# A minibinder for an acyl carrier-related protein from Eubacteriales

A phenylalanine projects from a helix of the target, offering its aromatic ring to a binder amid nonpolar side chains and a rim of charges. The target is a peptide maturation system acyl carrier-related protein from Eubacteriales, or possibly one domain of it. All structures here are computed, and every effect on binding is a prediction drawn from them, not a measurement.

Target sequence: MGNMDIEQRVISVFWNKFQFHAERLSETQKADSLLNPEIGFKAVDLFVLYMELEKELHIKFDEKDVIDSRFDVYDNIINSVKRHLM

Starting binder, a helical protein of 93 residues: MKTGEELLKELAEKNSTPKEVLIAFAAEMGKPIDKVFGKPEVDEDEVKRLFKIVSDFADLFSKLNPEDAKLMRVAANLVKAEIRYEIRRKAAQ

Structure prediction before any mutation:
Amino acid sequence: MGNMDIEQRVISVFWNKFQFHAERLSETQKADSLLNPEIGFKAVDLFVLYMELEKELHIKFDEKDVIDSRFDVYDNIINSVKRHLM
Amino acid sequence: MKTGEELLKELAEKNSTPKEVLIAFAAEMGKPIDKVFGKPEVDEDEVKRLFKIVSDFADLFSKLNPEDAKLMRVAANLVKAEIRYEIRRKAAQ
């Protein structure tokens, strides 16, 4: 569980799949929606991200992690991943 | 322009597993949001119809493969989230 920073593993998925530098998100952007046009994600991208995170991190999200926790918000995605790896 | 129901039927005919259908549908739903619903306005009634179709499809899959039904509900909620975001953003202007 984790000599590797969980957030760094998630950042790697953002880069490998989308060529997106998630580490450059500001604190405000991490609490905002990734659907903000300034960030530019679309629903299909978030769906792919959901599946890639499960695959690459060997986790299974609960439906509530996505629906109740707003899977379009970076901070919520990180917290959801942490709940399933820790 | 195709309805969500027509898209689901076409994807079901072209794909070999329920998981592949769910992935292809989510990609088409995400991909056509700008095309299906126009810019800068979003047709909320059409979105509601699409969400109902996806939700009904997910309910059908819950009897076959719970993981597939989860993916369909996830896809529907992500599409819904994007449309609600756009509505809120425009309302704030």
């Amino acid at each position: 569980m984790g000599n590797m920073d969980i957030e760094q593993r998630v950042i790697s998925v953002f880069w490998n799949k989308f060529q997106f530098h998630a580490e450059r998100l500001s604190e405000t952007q991490k609490a905002d929606s990734l659907l903000n046009p300034e960030i530019g994600f679309k629903a299909v991208d978030l769906f792919v991200l959901y599946m890639e995170l499960e695959k690459e991190l060997h986790i299974k999200f609960d439906e509530k992690d996505v629906i109740d926790s707003r899977f379009d918000v970076y901070d919520n995605i990180i917290n959801s991943v942490k709940r399933h790896l820790m | 322009m195709k309805t969500g129901e027509e898209l689901l039927k076409e994807l079901a005919e072209k794909n070999s597993t329920p998981k592949e259908v769910l992935i292809a549908f989510a990609a088409e739903m995400g991909k056509p949001i700008d095309k299906v619903f126009g810019k800068p306005e979003v047709d909320e009634d059409e979105v509601k119809r699409l969400f109902k179709i996806v939700s009904d499809f997910a309910d059908l899959f819950s009897k076959l493969n719970p993981e597939d039904a989860k993916l369909m509900r996830v896809a529907a909620n992500l599409v819904k989230a994007e449309i609600r975001y756009e509505i809120r953003r425009k309302a704030a202007q």

That phenylalanine is the target's Phe47. In the starting model, the binder meets it with Ala26 from helix 2 and with Leu71, Val74, Ala75 and Leu78 from helix 4. Each step mutates the binder and is compared with the parent sequence, the best design up to that point.

Step 1. Arginine in place of Tyr85, on helix 4, ranks worse. The tyrosine rests against a target loop, touching Ser33, Leu35, Asn36 and Pro37, whereas the arginine variant cannot be placed reliably on the target. A flat ring can cover leucine and proline surfaces, and a flexible, charged chain is probably a poor substitute.

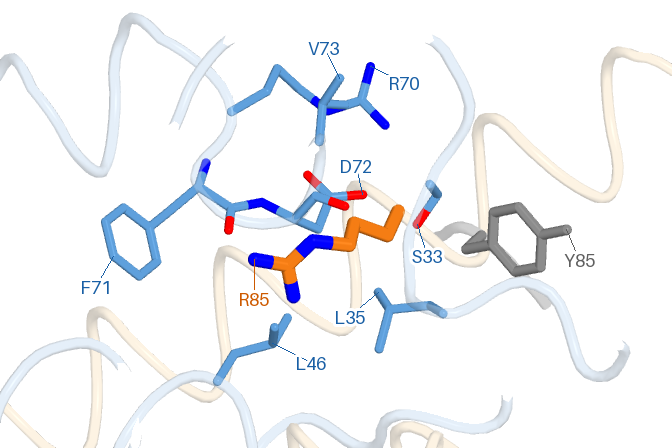
Arginine in place of Tyr85, overlaid on the parent's pose near target Ser33, Leu35 and Arg70, with the old side chain gray, the new one orange and target residues blue. Each close-up shows one of several predicted models, with close polar atoms joined by dashes; the description keeps to bonds found in a majority of the models.

Step 2. Tryptophan in place of Asp34, on helix 2, leaves the ranking about level. Neither side chain keeps hold of the target, although binder Ile23 now reaches target Phe47. A large ring seems to offer little without a surface to lie against. The parent sequence stays.

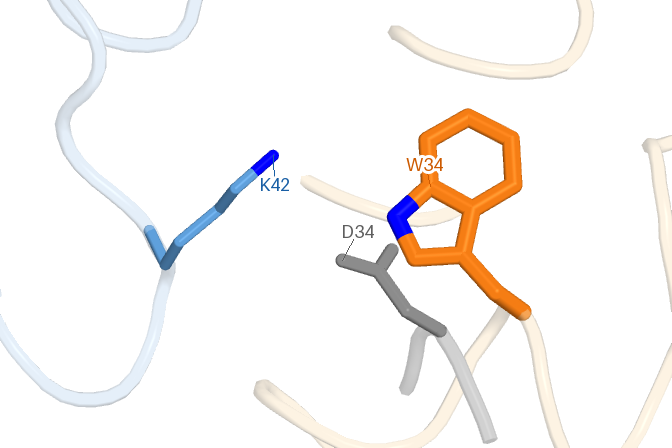
Tryptophan in place of Asp34, with target Lys42.

Step 3. Alanine in place of Lys70, methionine in place of Leu71, lysine in place of Arg73 and alanine in place of Leu78 are together predicted to be harmful. No dependable complex emerges. In the parent, Lys70 pairs with target Glu54 and hydrogen-bonds to the Phe61 backbone, Arg73 pairs with target Glu63, and both leucines touch target Phe47. The alanines remove charge and nonpolar bulk from helix 4, but no one mutation can be blamed.

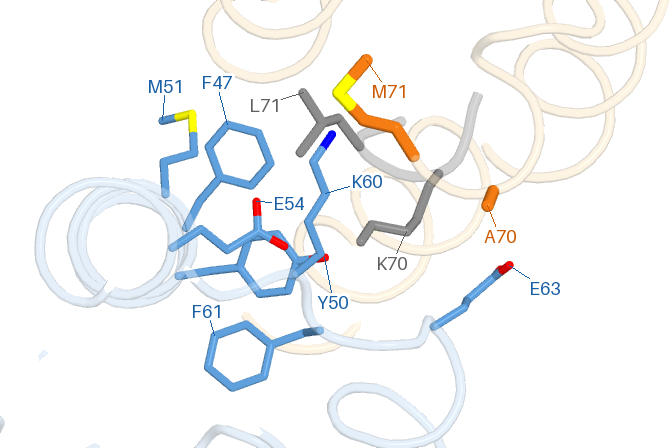
Alanine in place of Lys70 and methionine in place of Leu71, overlaid on the parent's pose near target Phe47, Tyr50, Glu54 and Phe61.

Step 4. With threonine in place of Ile23, glutamate in place of Lys48, aspartate in place of Ser55 and lysine in place of Leu64, the design ranks better. None of these positions, on helices 2 and 3, contacts the target steadily before or after. The binder shifts, however, bringing its Leu8 onto target Phe47 as its Leu71 and Val74 leave the ring. The contacts do not explain the gain or single out a mutation. All four enter the parent sequence.

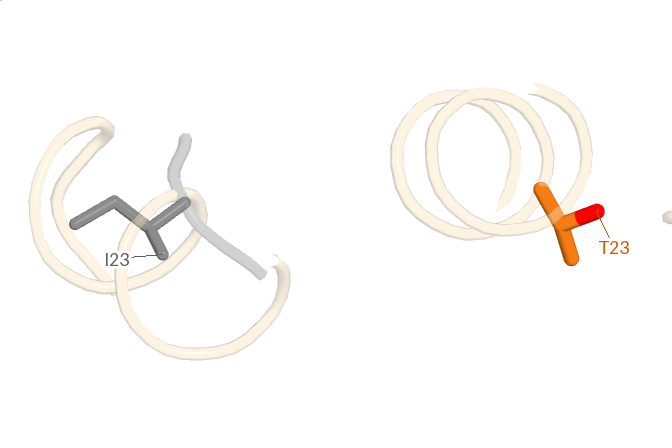
Threonine in place of Ile23, with the old binder overlaid on the new pose and no target residue near enough to draw.

Step 5. Arginine in place of Leu78 ranks far worse. The leucine sits against target Leu46 and Phe47, and with arginine the binder finds no convincing position. Burying a charge among such nonpolar groups means shedding water with little in return, which is the likely difficulty.

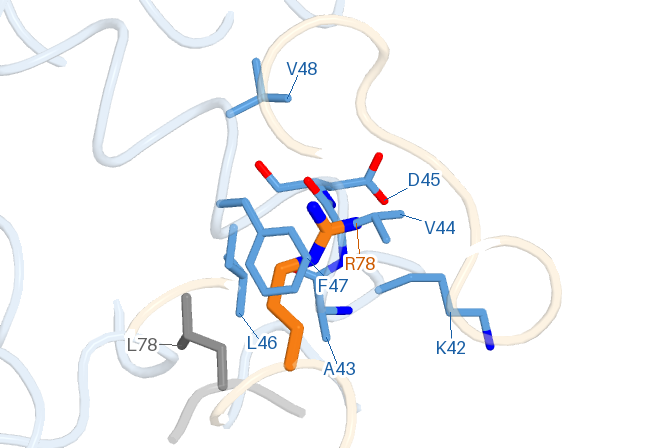
Arginine in place of Leu78, overlaid on the parent's pose near target Ala43, Leu46 and Phe47.

Step 6. Isoleucine in place of Leu71, glutamine in place of Arg73, arginine in place of Ala81 and histidine in place of Tyr85 are predicted to be very harmful as a set. The binding geometry becomes uncertain. Glutamine cannot reproduce the salt bridge to target Glu63, and isoleucine reshapes a side chain that lay on target Tyr50 and Met51. Near target Leu35, a long arginine and a smaller, more polar ring arrive together. Any of these could contribute.

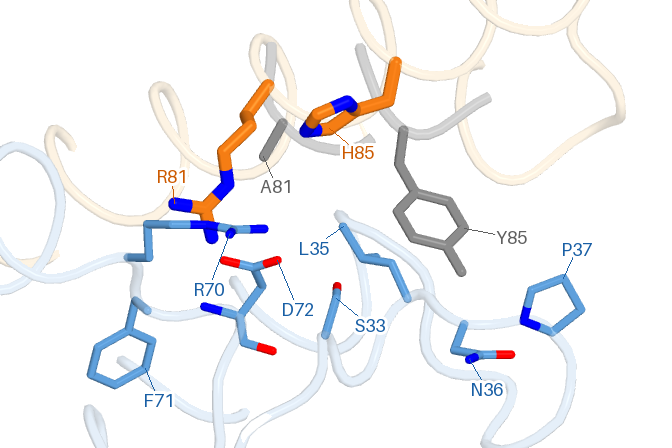
Histidine in place of Tyr85 and arginine in place of Ala81, overlaid on the parent's pose near target Ser33, Leu35, Asn36 and Pro37.

Step 7. A variant with alanine in place of Leu8, alanine in place of Val21, aspartate in place of Leu78 and glycine in place of Glu82 ranks far worse. It has no well-defined placement. The original residues at 8, 21 and 78 all touch target Phe47, while Glu82 hydrogen-bonds to the backbone of target Ala43. Less nonpolar cover, a charge beside the ring and a helix-weakening glycine are all plausible causes.

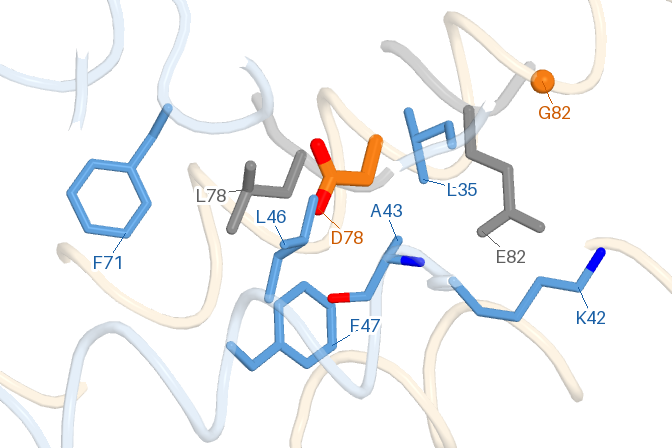
Aspartate in place of Leu78 and glycine in place of Glu82, overlaid on the parent's pose near target Lys42, Ala43, Leu46 and Phe47.

Step 8. Tryptophan in place of Leu8, valine in place of Ala12, tyrosine in place of Ala69 and asparagine in place of Tyr85 together rank far worse. Yet contacts appear: the tryptophan adds target Val44, the valine adds target Val48, and the new tyrosine hydrogen-bonds to target Glu63. Asparagine touches target Leu35 and bonds to Asn36 but leaves Ser33 and Pro37. Losing the ring at 85 may outweigh the additions, in keeping with step 1, though this step does not isolate it.

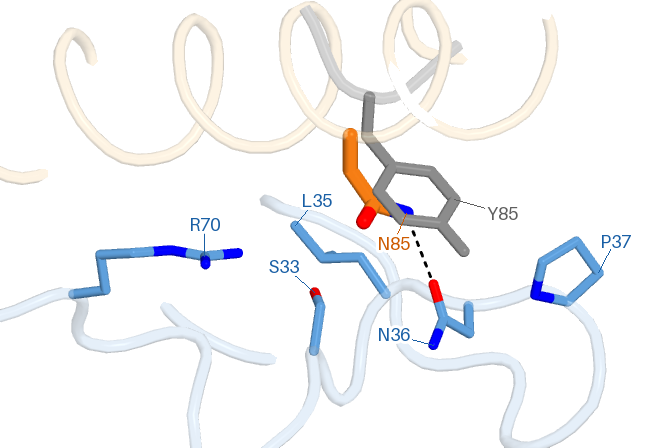
Asparagine in place of Tyr85, with target Ser33, Leu35, Asn36 and Pro37.

Step 9. Glycine in place of Ser16, in a binder loop, is predicted to be harmful. The serine only grazes target Val44, and glycine loses even that. Binder Leu8 leaves target Phe47 as binder Leu71 and Val74 return to it, and binder Asn77 meets target Ile67. A looser loop might be responsible, but the contacts give no clear reason.

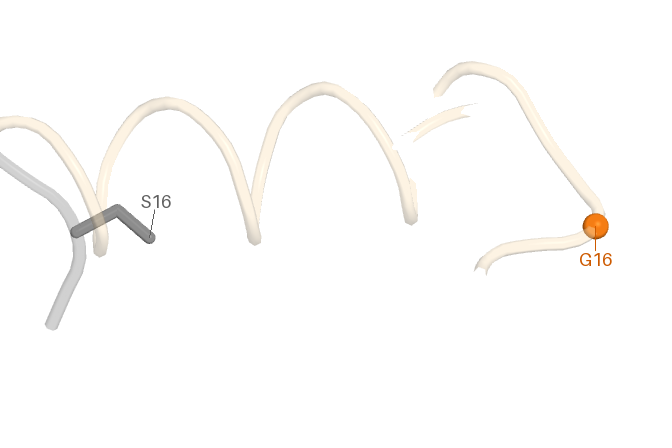
Glycine in place of Ser16, with the old binder overlaid on the new pose and no target residue near enough to draw.

Step 10. With glutamine in place of Glu44, on helix 3, the design ranks far better. Neither residue has a lasting contact with the target. Elsewhere, binder Asn15 now touches target Lys42 and hydrogen-bonds to Asp45, and binder Leu71 regains target Phe47. Removing the negative charge presumably acts indirectly, through the binder's own structure or its overall electrostatics. Gln44 is carried forward.

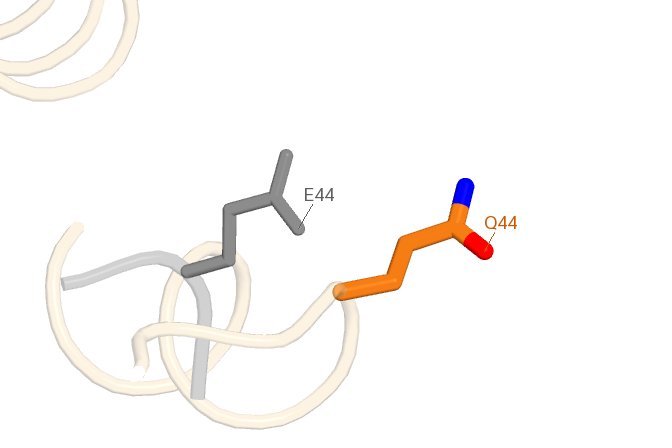
Glutamine in place of Glu44, with the old binder overlaid on the new pose and no target residue near enough to draw.

Step 11. Arginine in place of Lys70 ranks worse. It keeps the salt bridge to target Glu54, but trades the hydrogen bond to the target's Phe61 backbone for one to Tyr50 and approaches the like charge of target Lys60. Binder Asn15 also loses its bond to target Asp45. Lysine's compact tip apparently fits here better than arginine's broad one.

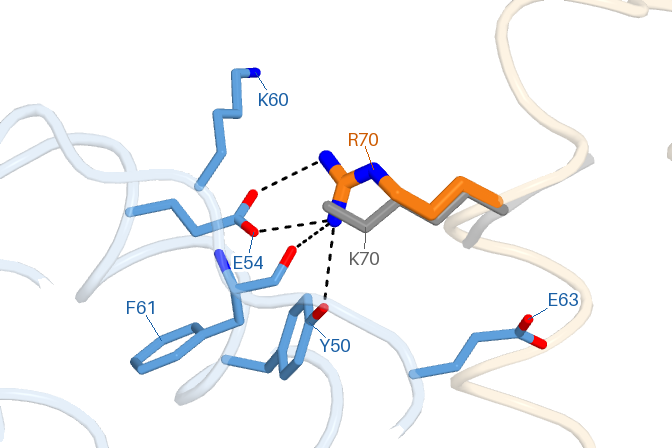
Arginine in place of Lys70, with target Tyr50, Glu54, Lys60 and Phe61.

Step 12. Valine in place of Leu78 is predicted to be helpful. The shorter side chain keeps target Leu46 and Phe47 and exchanges Val66 for Ala43. The binder settles differently: helix 1 withdraws from target Phe47 and Met51, while on helix 2, Leu22 and Thr23 take up the ring and Lys19 the methionine. A smaller residue that is still nonpolar may permit this seating. Val78 joins the parent sequence.

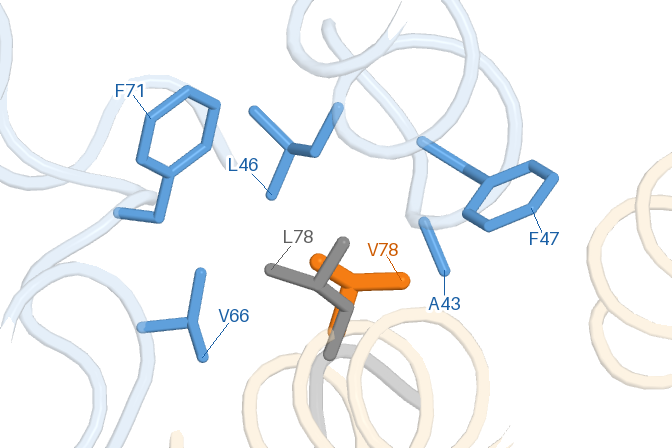
Valine in place of Leu78, with target Ala43, Leu46, Phe47 and Val66.

Step 13. Isoleucine in place of Thr23, glutamate in place of Lys35, leucine in place of Val78 and isoleucine in place of Val79 are jointly predicted to be harmless, with no clear gain. Binder Ile23 adds target Met51, and the restored leucine leaves target Ala43 to reach Val66 and Phe71. Position 35 stays out of contact, and 79 remains marginal. Leucine at 78 thus seems acceptable in this company, but the parent sequence is retained.

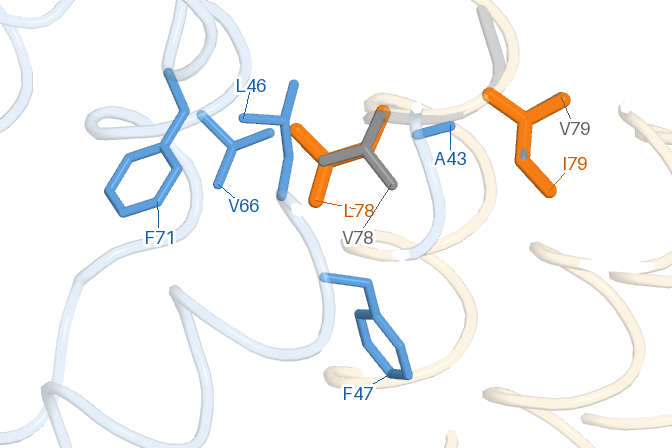
Leucine in place of Val78 and isoleucine in place of Val79, with target Ala43, Leu46, Phe47, Val66 and Phe71.

Step 14. Tyrosine in place of Val79 ranks far worse. The ring presses on target Ala43, which valine only brushes, and binder Glu82 loses its hydrogen bond to that residue's backbone. Binder Asp34 also loses a salt bridge to target Lys42, and binder Leu71 leaves target Tyr50, although binder Lys70 regains target Glu54. A position that accepts isoleucine probably lacks room for tyrosine.

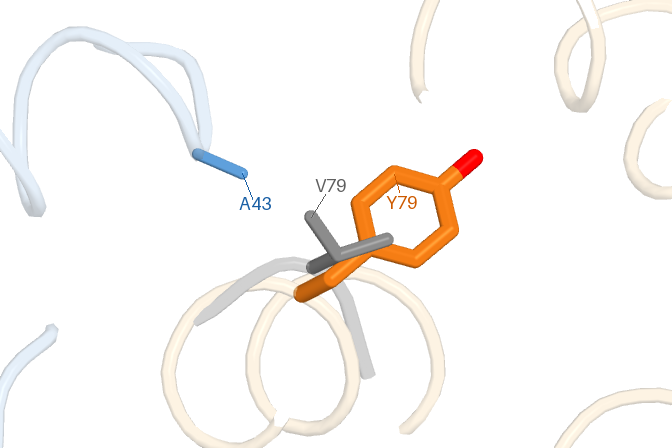
Tyrosine in place of Val79, with target Ala43.

Step 15. Arginine in place of Glu82 is predicted to be very harmful. The glutamate lies against target Leu35 and Ala43, pairs with Lys42 and accepts a hydrogen bond from the Ala43 backbone. Arginine keeps none of this, and as the binder shifts, its Thr23 and Leu71 leave target Phe47 and its Asp34 leaves target Lys42. Charge reversal likely turns a local attraction into repulsion.

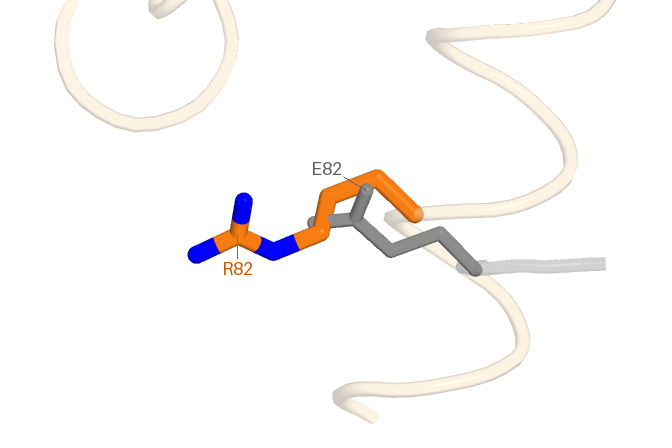
Arginine in place of Glu82, with the old binder overlaid on the new pose and no target residue near enough to draw.

Step 16. Isoleucine in place of Arg73 ranks about the same. By now the arginine merely skims target Glu63, so there is little to lose. Isoleucine meets target Ile67 as binder Asn77 leaves it, which may be an even exchange, and binder Lys70 pairs with target Glu54. The mutation is not kept.

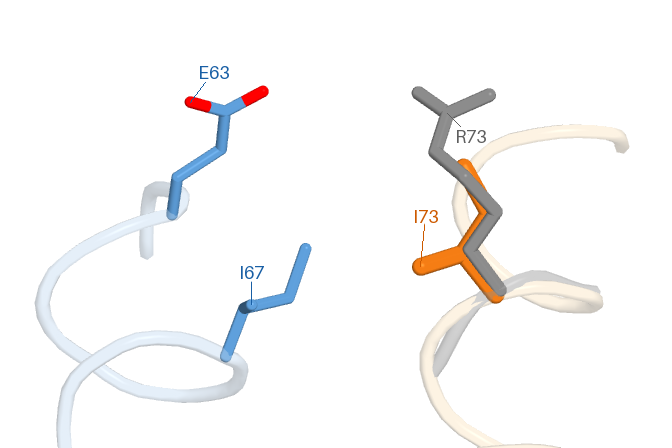
Isoleucine in place of Arg73, with target Glu63 and Ile67.

Step 17. With lysine in place of Glu5, isoleucine in place of Thr23, glutamate in place of Lys35 and glutamate in place of Gln44, the design ranks far worse. No trustworthy arrangement is found, though only Thr23 had a steady contact, with target Phe47. The mutations at 23 and 35 were tolerated in step 13, so suspicion falls on the reversal of step 10, but Lys5 may contribute too.

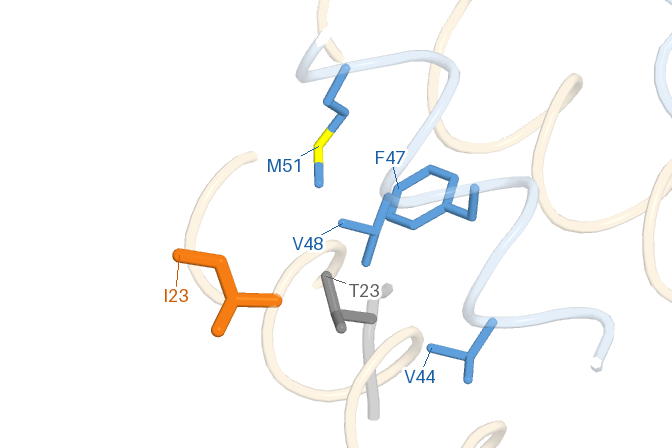
Isoleucine in place of Thr23, with target Val44, Phe47, Val48 and Met51.

The best design overall comes from step 12 and carries Thr23, Gln44, Glu48, Asp55, Lys64 and Val78. It ranks far better than the starting binder, and its interface is predicted with confidence.

Final sequence: MKTGEELLKELAEKNSTPKEVLTAFAAEMGKPIDKVFGKPEVDQDEVERLFKIVDDFADLFSKKNPEDAKLMRVAANVVKAEIRYEIRRKAAQ

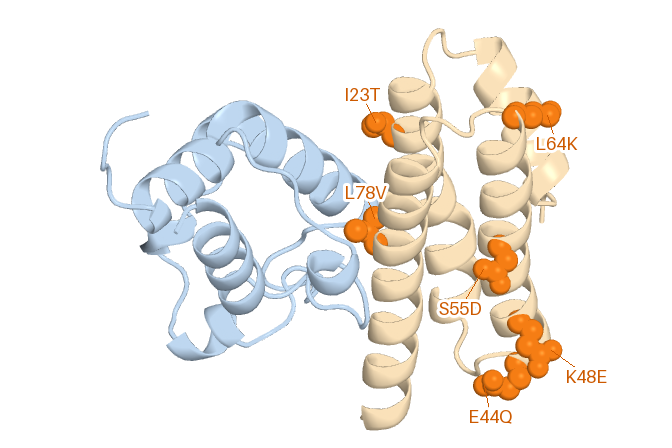
The final complex, with the target pale blue, the binder pale orange and side chains that differ from the start as orange spheres.

The predictions favor a binder that encloses target Phe47 in largely nonpolar side chains: Leu22 and Thr23 from helix 2, and Leu71, Val74, Ala75 and Val78 from helix 4. Position 78 does best with valine or leucine, and every variant with a charge there fares badly. Beside this core, the models prefer an aliphatic residue at 79 to a bulky ring.

At the rim, they favor tyrosine at 85 against the target loop from Ser33 to Pro37, glutamate at 82 for target Lys42 and the Ala43 backbone, and lysine at 70 for the target's Phe61 backbone. Arginine is best avoided at each of these, whereas position 73 accepts either arginine or isoleucine. Away from the main contacts, the predictions prefer serine to glycine at binder position 16 and glutamine to glutamate at 44, for reasons the contacts leave unresolved.